# Shaping a minibinder against a DUF402 protein

The target is a DUF402 domain-containing protein from Chloroflexota.

Target sequence: MYPLGNILSGEWQRSAAFKDYRTEALTNIVVERATWQALETPVAIADTTIADQGYVWLRFWLLEEETLIEKYYDAQGQSIGYYVPISMPLKRRGEQLETYSLLLALWLQPDDRVTVLHEEPFEAAVAAGDITPVEAEHAEFRIRELTAVLAKKQFPPALVRNFEIDL

Starting minibinder: MLTEKQKEKLYKLNDEVYKEKMAKAKTEEQREEARKGYEMIQRFIELGIDENAIRFYLARLALD

A model of the two together, with the target as the first chain:
Amino acid sequence: MYPLGNILSGEWQRSAAFKDYRTEALTNIVVERATWQALETPVAIADTTIADQGYVWLRFWLLEEETLIEKYYDAQGQSIGYYVPISMPLKRRGEQLETYSLLLALWLQPDDRVTVLHEEPFEAAVAAGDITPVEAEHAEFRIRELTAVLAKKQFPPALVRNFEIDL
Amino acid sequence: MLTEKQKEKLYKLNDEVYKEKMAKAKTEEQREEARKGYEMIQRFIELGIDENAIRFYLARLALD
């Protein structure tokens, strides 16, 4: 899985980096969960570690909203934040869900800070032709759309914010 | 700004991730995705993209 490219449901199950892979299907929502086990170096967004031994990643496929949200927890079960990749519409391909990530992403912290991630890499990818003009227009539209719902405090949805994990 | 030592470390890491992805690839589509990912990361390192961002991209590429 690549920050520019396909994201597929189930790919975490095949990774040796994760253990305890699980899914849950709700009405118009699929949730994936996995726990980090094989990681040489912690991974961070800015100053915040989001992956280390025992950290838990959730991924919510919001089919009606056509939005993908990842929610991260530390090894003690504390919520760290939300990573929202900007992507093309979600598609169902048999029992697998897929989308296409366009590099840009939102980072949402528990203190309600919103950060747009990967702007410089996005501009470089557009200039190189790795992101088409149509895809770039879609990404910019999605940023505006999500920013509007964030301003109304309607995102992430309550189901995502209040989702419980068992350690 | 990436230092030259940071760039060298990130180039080696990108090489390792690419090698593993190519070894596991079973289709030409998977090989092409690995090549595209490799080249894009090379470009980001050359541009001096933040090291944490590069490591984030590499960690996600390695999940395949």

All structures and binding effects described here are computed, not measured.

## Helix 3 and the binder's C-terminus

Step 1 introduces E29R+Y57F into the starting binder and is predicted to strengthen binding. On helix 2, E29 has no steady target contact, and R29 only grazes the target's N6. On helix 3, F57 sits against the same target residues as the tyrosine: P3, L103, H118 and P121. This largely nonpolar patch may prefer a ring without a hydroxyl, though neither substitution is tested alone. The variant becomes the incumbent, the design on which further substitutions are made.

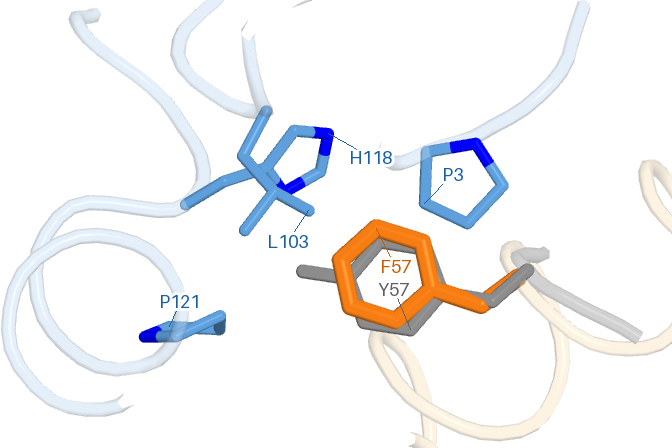
Y57F, with the old side chain in gray, the new one in orange, and target residues P3, L103, H118 and P121 in blue. Dashes in these pictures mark polar contacts in a single prediction; only those that persist from model to model count as bonds in the text.

Step 2 tries F57I, and predicted affinity is lower. Isoleucine still touches the target's P3 and P121 but lets go of L103 and H118, suggesting that a short, branched side chain cannot span the patch as a flat ring does. Packing gained elsewhere does not compensate, and F57 stays.

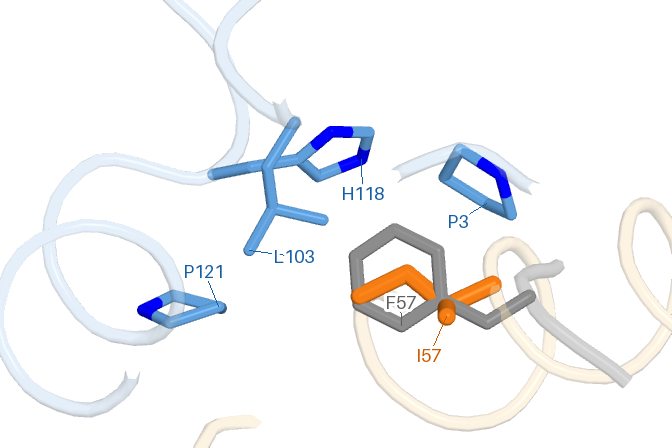
F57I beside target residues P3, L103, H118 and P121.

With D64Q, step 3 yields a design that the model finds more likely to bind. The binder's terminal aspartate lies near the target's E11, another negative charge. Glutamine is neutral and hydrogen-bonds to the backbone of target P3, while binder F57 and L61 move onto target L4. Relief of repulsion and the new bond plausibly both contribute. Q64 joins the incumbent.

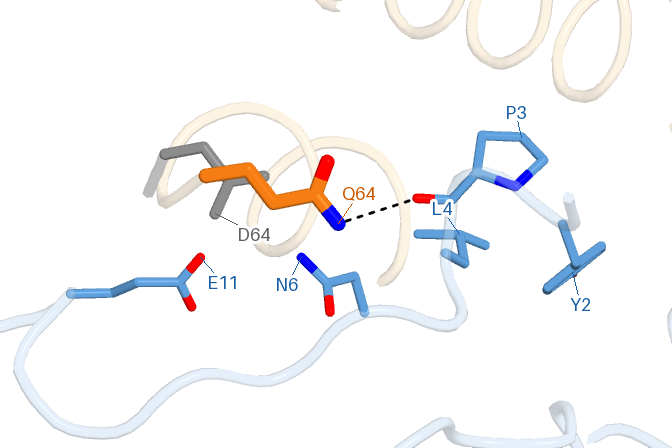
D64Q with target residues Y2, P3, L4, N6 and E11.

Step 4 repeats F57I on this new incumbent and is predicted to weaken binding greatly. This time isoleucine retains the target's L103 and P121 but loses L4 and H118, and the hydrogen bond from binder Q64 also disappears. Target H118 is lost in both backgrounds, which points to the value of the ring's reach. The substitution is dropped.

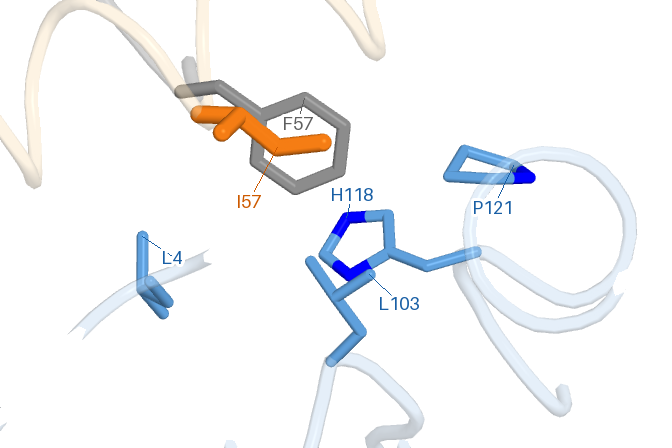
F57I among target residues L4, L103, H118 and P121.

In step 5, L63F+Q64M lowers predicted affinity. Binder L63 rests against the target's F18 and W36; phenylalanine keeps W36, trades F18 for A17 and L39, and makes a backbone hydrogen bond to S15. Binder M64 lies against target M1, W12, F18 and W57, but gives up glutamine's hydrogen bond. The added hydrophobic contact apparently fails to repay what is disturbed, and neither substitution is kept.

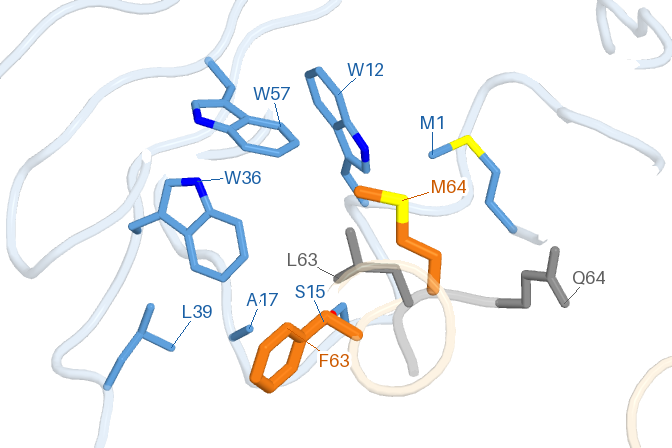
L63F+Q64M with target residues M1, W12, S15, A17, W36, L39 and W57.

## Helices 2 and 3 side by side

Step 6, K36M+L63V, leaves the design less likely to bind, by the model. Binder M36 touches the target's P3 as lysine does, and V63 adds target W12 and S15 to F18 and W36. Next door, however, binder Q64 loses its hydrogen bond to the target backbone. That is one possible cost, though it cannot be assigned to either substitution. The incumbent stands.

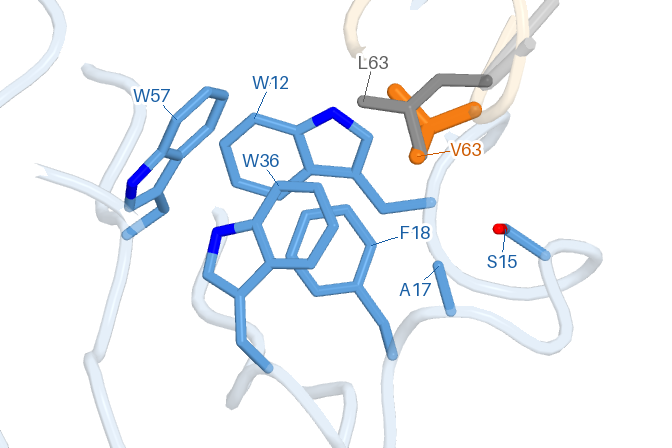
L63V near target residues W12, S15, A17, F18, W36 and W57.

Step 7 combines F44L+Q64D, and predicted affinity falls sharply. Binder L44 still meets the target's P121, with a smaller side chain. D64 finds a hydrogen bond to the backbone of target M1 but returns a negative charge to the neighborhood of target E11. Undoing step 3 probably explains part of the loss, and removing the ring at position 44 may add to it. Both are discarded.

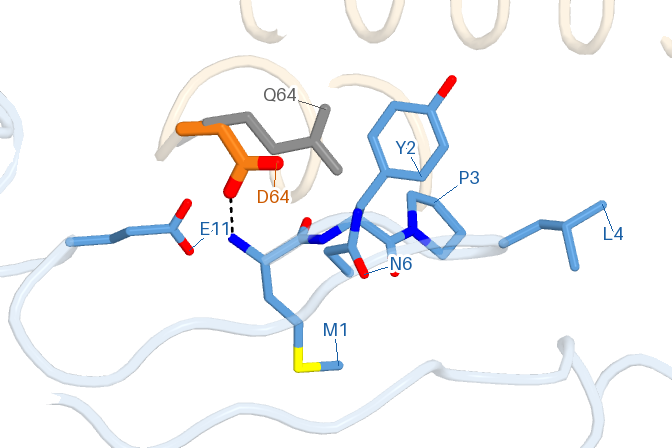
Q64D with target residues M1, Y2, P3, L4, N6 and E11.

The single substitution in step 8, M40L, is predicted to weaken binding. Methionine on helix 2 contacts both Y2 and L4 of the target, whereas leucine reaches only L4. Both side chains are hydrophobic, so the difference likely lies in shape: methionine is longer and can bend along the target's N-terminal loop. M40 remains.

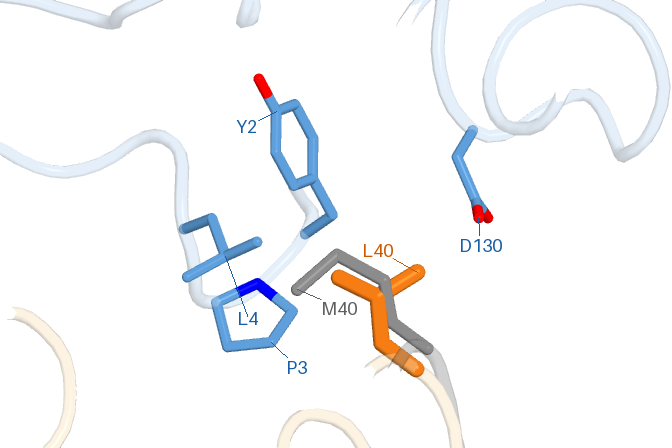
M40L beside target residues Y2, P3, L4 and D130.

## The middle of helix 3

Step 9 makes F56W+L63M, and the model rates the design far less likely to bind. In the incumbent, F56 nestles among the target's V43, I45, I50, Y83 and H118. The variant cannot be placed reliably on the target, so there are no new contacts to interpret. Tryptophan may be too bulky for this pocket, although L63M could share the blame. The incumbent is unchanged.

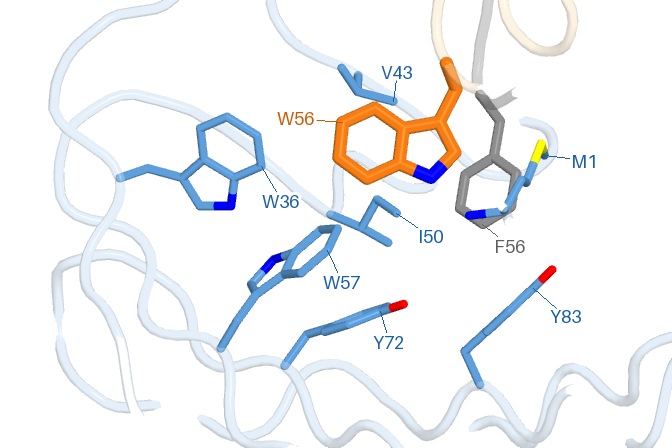
F56W with target residues M1, W36, V43, I50, W57, Y72 and Y83.

For I49R+F57E, in step 10, predicted affinity is much lower. The incumbent's I49, in the loop before helix 3, leans on the target's E120 and P121, and its F57 covers target L4, L103, H118 and P121. Again the model settles on no trustworthy arrangement. Burying a charge is costly, so glutamate is probably a poor replacement for that ring, but the pair is only tested together and is set aside.

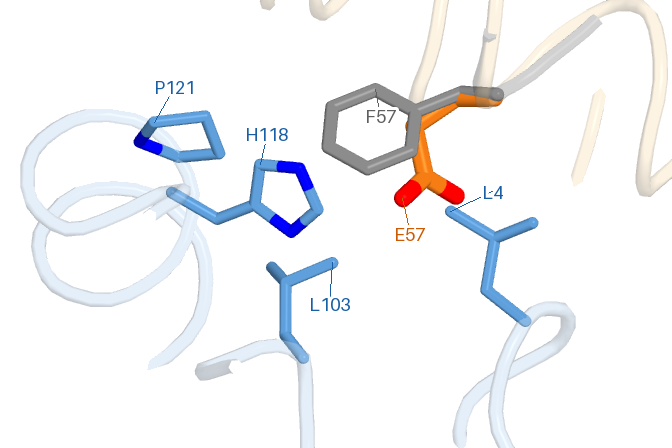
F57E, with the variant laid onto the earlier design's pose, near target residues L4, L103, H118 and P121.

Step 11 brings K36R+A59L, which is predicted to strengthen binding. Binder R36 keeps lysine's contact with the target's P3. Binder A59 touches only target V43, while leucine also reaches the target's W36 and W57. Filling space beside these tryptophans is the more visible explanation, although a contribution from arginine cannot be excluded. Both substitutions enter the incumbent.

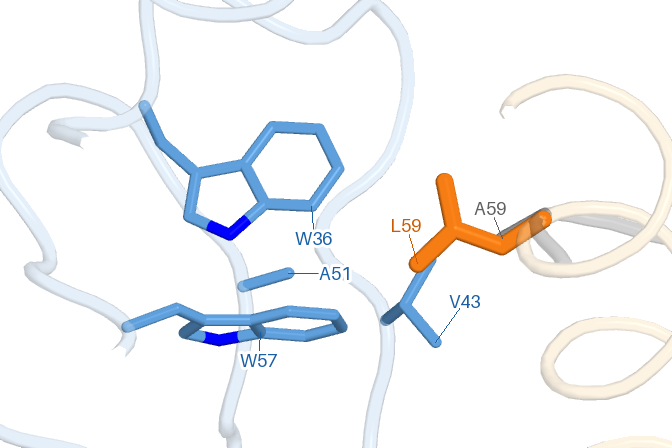
A59L among target residues W36, V43, A51 and W57.

## Around the target's N-terminal loop

Step 12 tests Q64Y, and predicted affinity drops steeply. In the current incumbent, Q64 hydrogen-bonds to the backbone of target L4. Tyrosine instead lies against the target's M1 and E11 and bonds to the target's R59, while binder L61 loses its hold on target L4. A slim amide seems to suit this loop better than a bulky ring, even one that makes its own hydrogen bond. Q64 is retained.

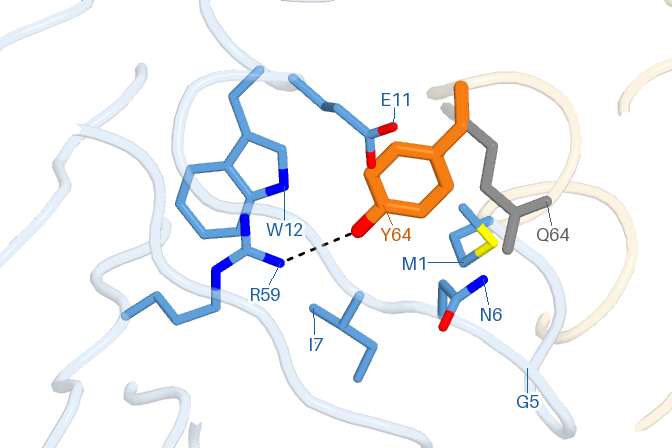
Q64Y with target residues M1, G5, N6, I7, E11, W12 and R59.

F56L, in step 13, is predicted to weaken binding severely. Leucine keeps the target's V43 and picks up M1, but loses I45, I50, Y83 and H118. Because this substitution comes alone, it shows directly how much the prediction depends on binder F56, which stays. Hydrophobicity appears insufficient without the size and shape to fill the pocket.

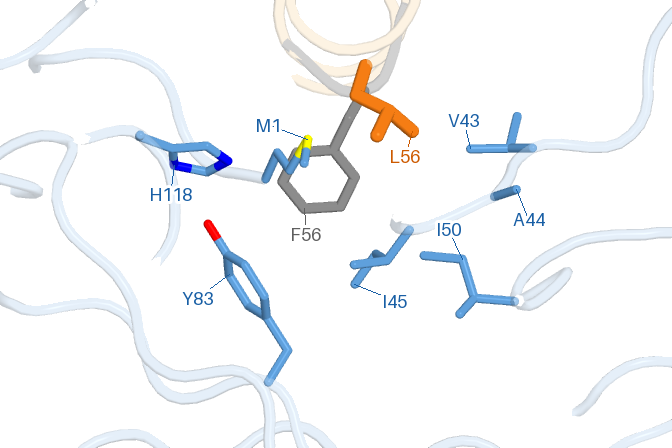
F56L amid target residues M1, V43, A44, I45, I50, Y83 and H118.

Step 14 places G37F on helix 2, making the design less likely to bind in the model. Glycine just brushes the target's P3, whereas phenylalanine presses against P3, L4 and G5. Meanwhile binder L61 loses contact with target L4. The ring may therefore disturb the way the target's loop sits against helix 3, and the incumbent keeps its glycine.

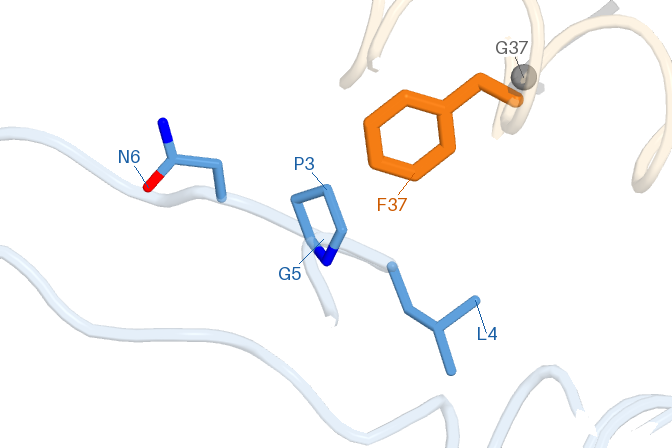
G37F beside target residues P3, L4, G5 and N6.

## The connecting loop and its flanking helices

Step 15 applies R36L+I49N, and predicted affinity is essentially unchanged. The binder, however, adopts a different pose. Its residue 36 moves from the target's P3 to A151 and K152, and its residue 49 leaves target E120 and P121 to touch R113 and hydrogen-bond to the backbone of V114. A similar result in another pose says little about whether the original interface tolerates these substitutions. The incumbent holds.

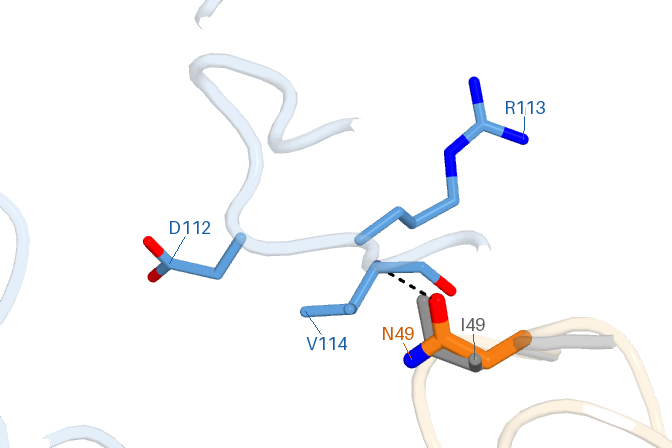
I49N, with the old binder laid onto the new pose, near target residues D112, R113 and V114.

With R36F+F57T, step 16 gives a design that the model considers far less likely to bind. Binder F36 contacts the target's L4 and D130 in place of P3. Binder T57 abandons target L4, L103, H118 and P121, instead touching M1 and P3 and hydrogen-bonding to the M1 backbone. Losing the ring's packing is the likely main cost, in line with the isoleucine results, though F36 may also matter. Neither is carried forward.

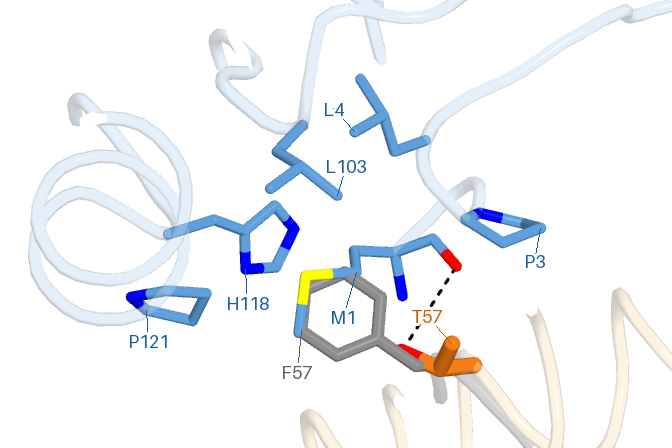
F57T with target residues M1, P3, L4, L103, H118 and P121.

Step 17, F44T+L59M, is predicted to weaken binding by a wide margin. Binder M59 meets the same target residues as leucine: W36, V43 and W57. Binder T44, by contrast, scarcely reaches the target's P121, against which phenylalanine rests. Aromatic rings often stack well on proline, so position 44 is the stronger suspect, but it has not been changed alone. The pair is rejected.

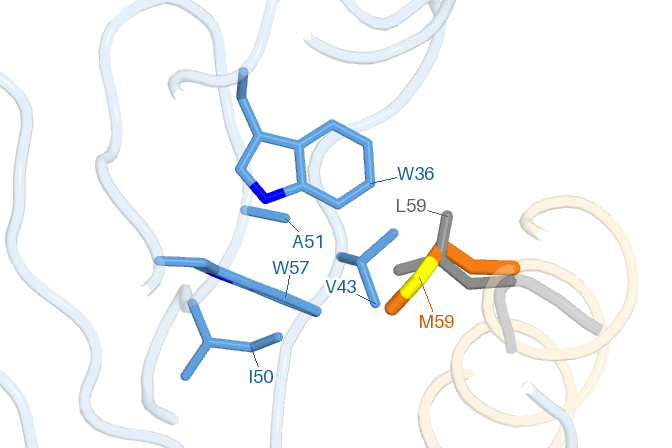
L59M among target residues W36, V43, I50, A51 and W57.

In step 18, R36K+F57I gives much lower predicted affinity. The pose shifts, leaving binder K36 only skimming the target's M1 and P3, while I57 once more loses target L4 and H118. Farther along helix 3, L59 parts from target W57 and L63 from target W36. Since F57I alone lowers predicted affinity in earlier backgrounds, it probably drives much of this loss. The incumbent stays.

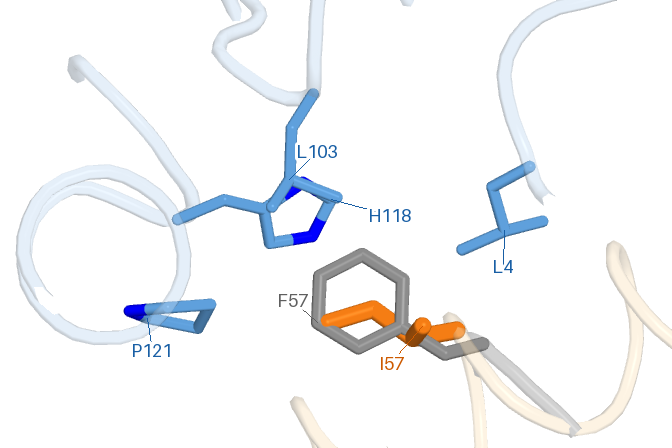
F57I against target residues L4, L103, H118 and P121.

## The whole interface

The best design is the incumbent from step 11, carrying E29R+K36R+Y57F+A59L+D64Q. Its predicted affinity is far higher than that of the start, and its interface is modelled with confidence.

Final sequence: MLTEKQKEKLYKLNDEVYKEKMAKAKTERQREEARRGYEMIQRFIELGIDENAIRFFLLRLALQ

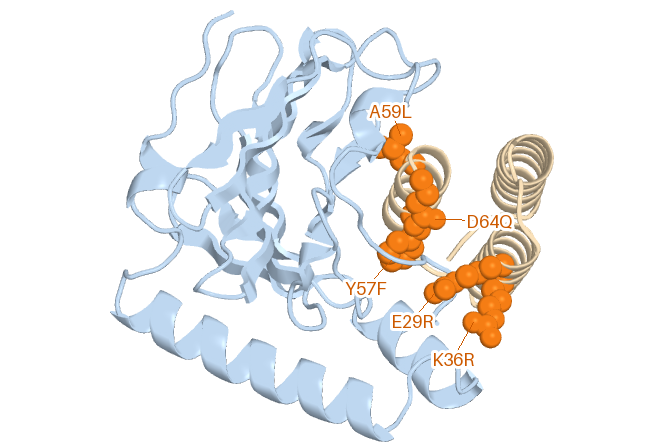
The final complex, with the target in pale blue, the binder in pale orange, and side chains that differ from the start as orange spheres.

The predictions favor a binder anchored by adjacent phenylalanines on helix 3. F56 fills the target's pocket of V43, I45, I50, Y83 and H118, and F57 spans target L4, L103, H118 and P121. Leucines at binder positions 59 and 63 extend the hydrophobic face over the target's F18, W36 and W57, although the evidence for both comes from paired substitutions. At binder position 64, the model prefers a neutral glutamine that can hydrogen-bond to the backbone of the target's N-terminal loop.

On helix 2, the predictions favor flexible M40 against that loop, glycine over phenylalanine at position 37 and, less certainly, aromatic F44 against target P121. Salt bridges from binder R43 to target D130 and from binder R60 to target E70 appear in both the starting and final designs, as does a hydrogen bond from binder N52 to the backbone of target A46, but none is tested by substitution.

The model disfavors smaller, nonaromatic side chains at binder positions 56 and 57, possibly tryptophan at 56, and either a negative charge or a bulky ring at 64. It also tends to disfavor extra packing that comes at the expense of the existing hold on the target's N-terminal loop.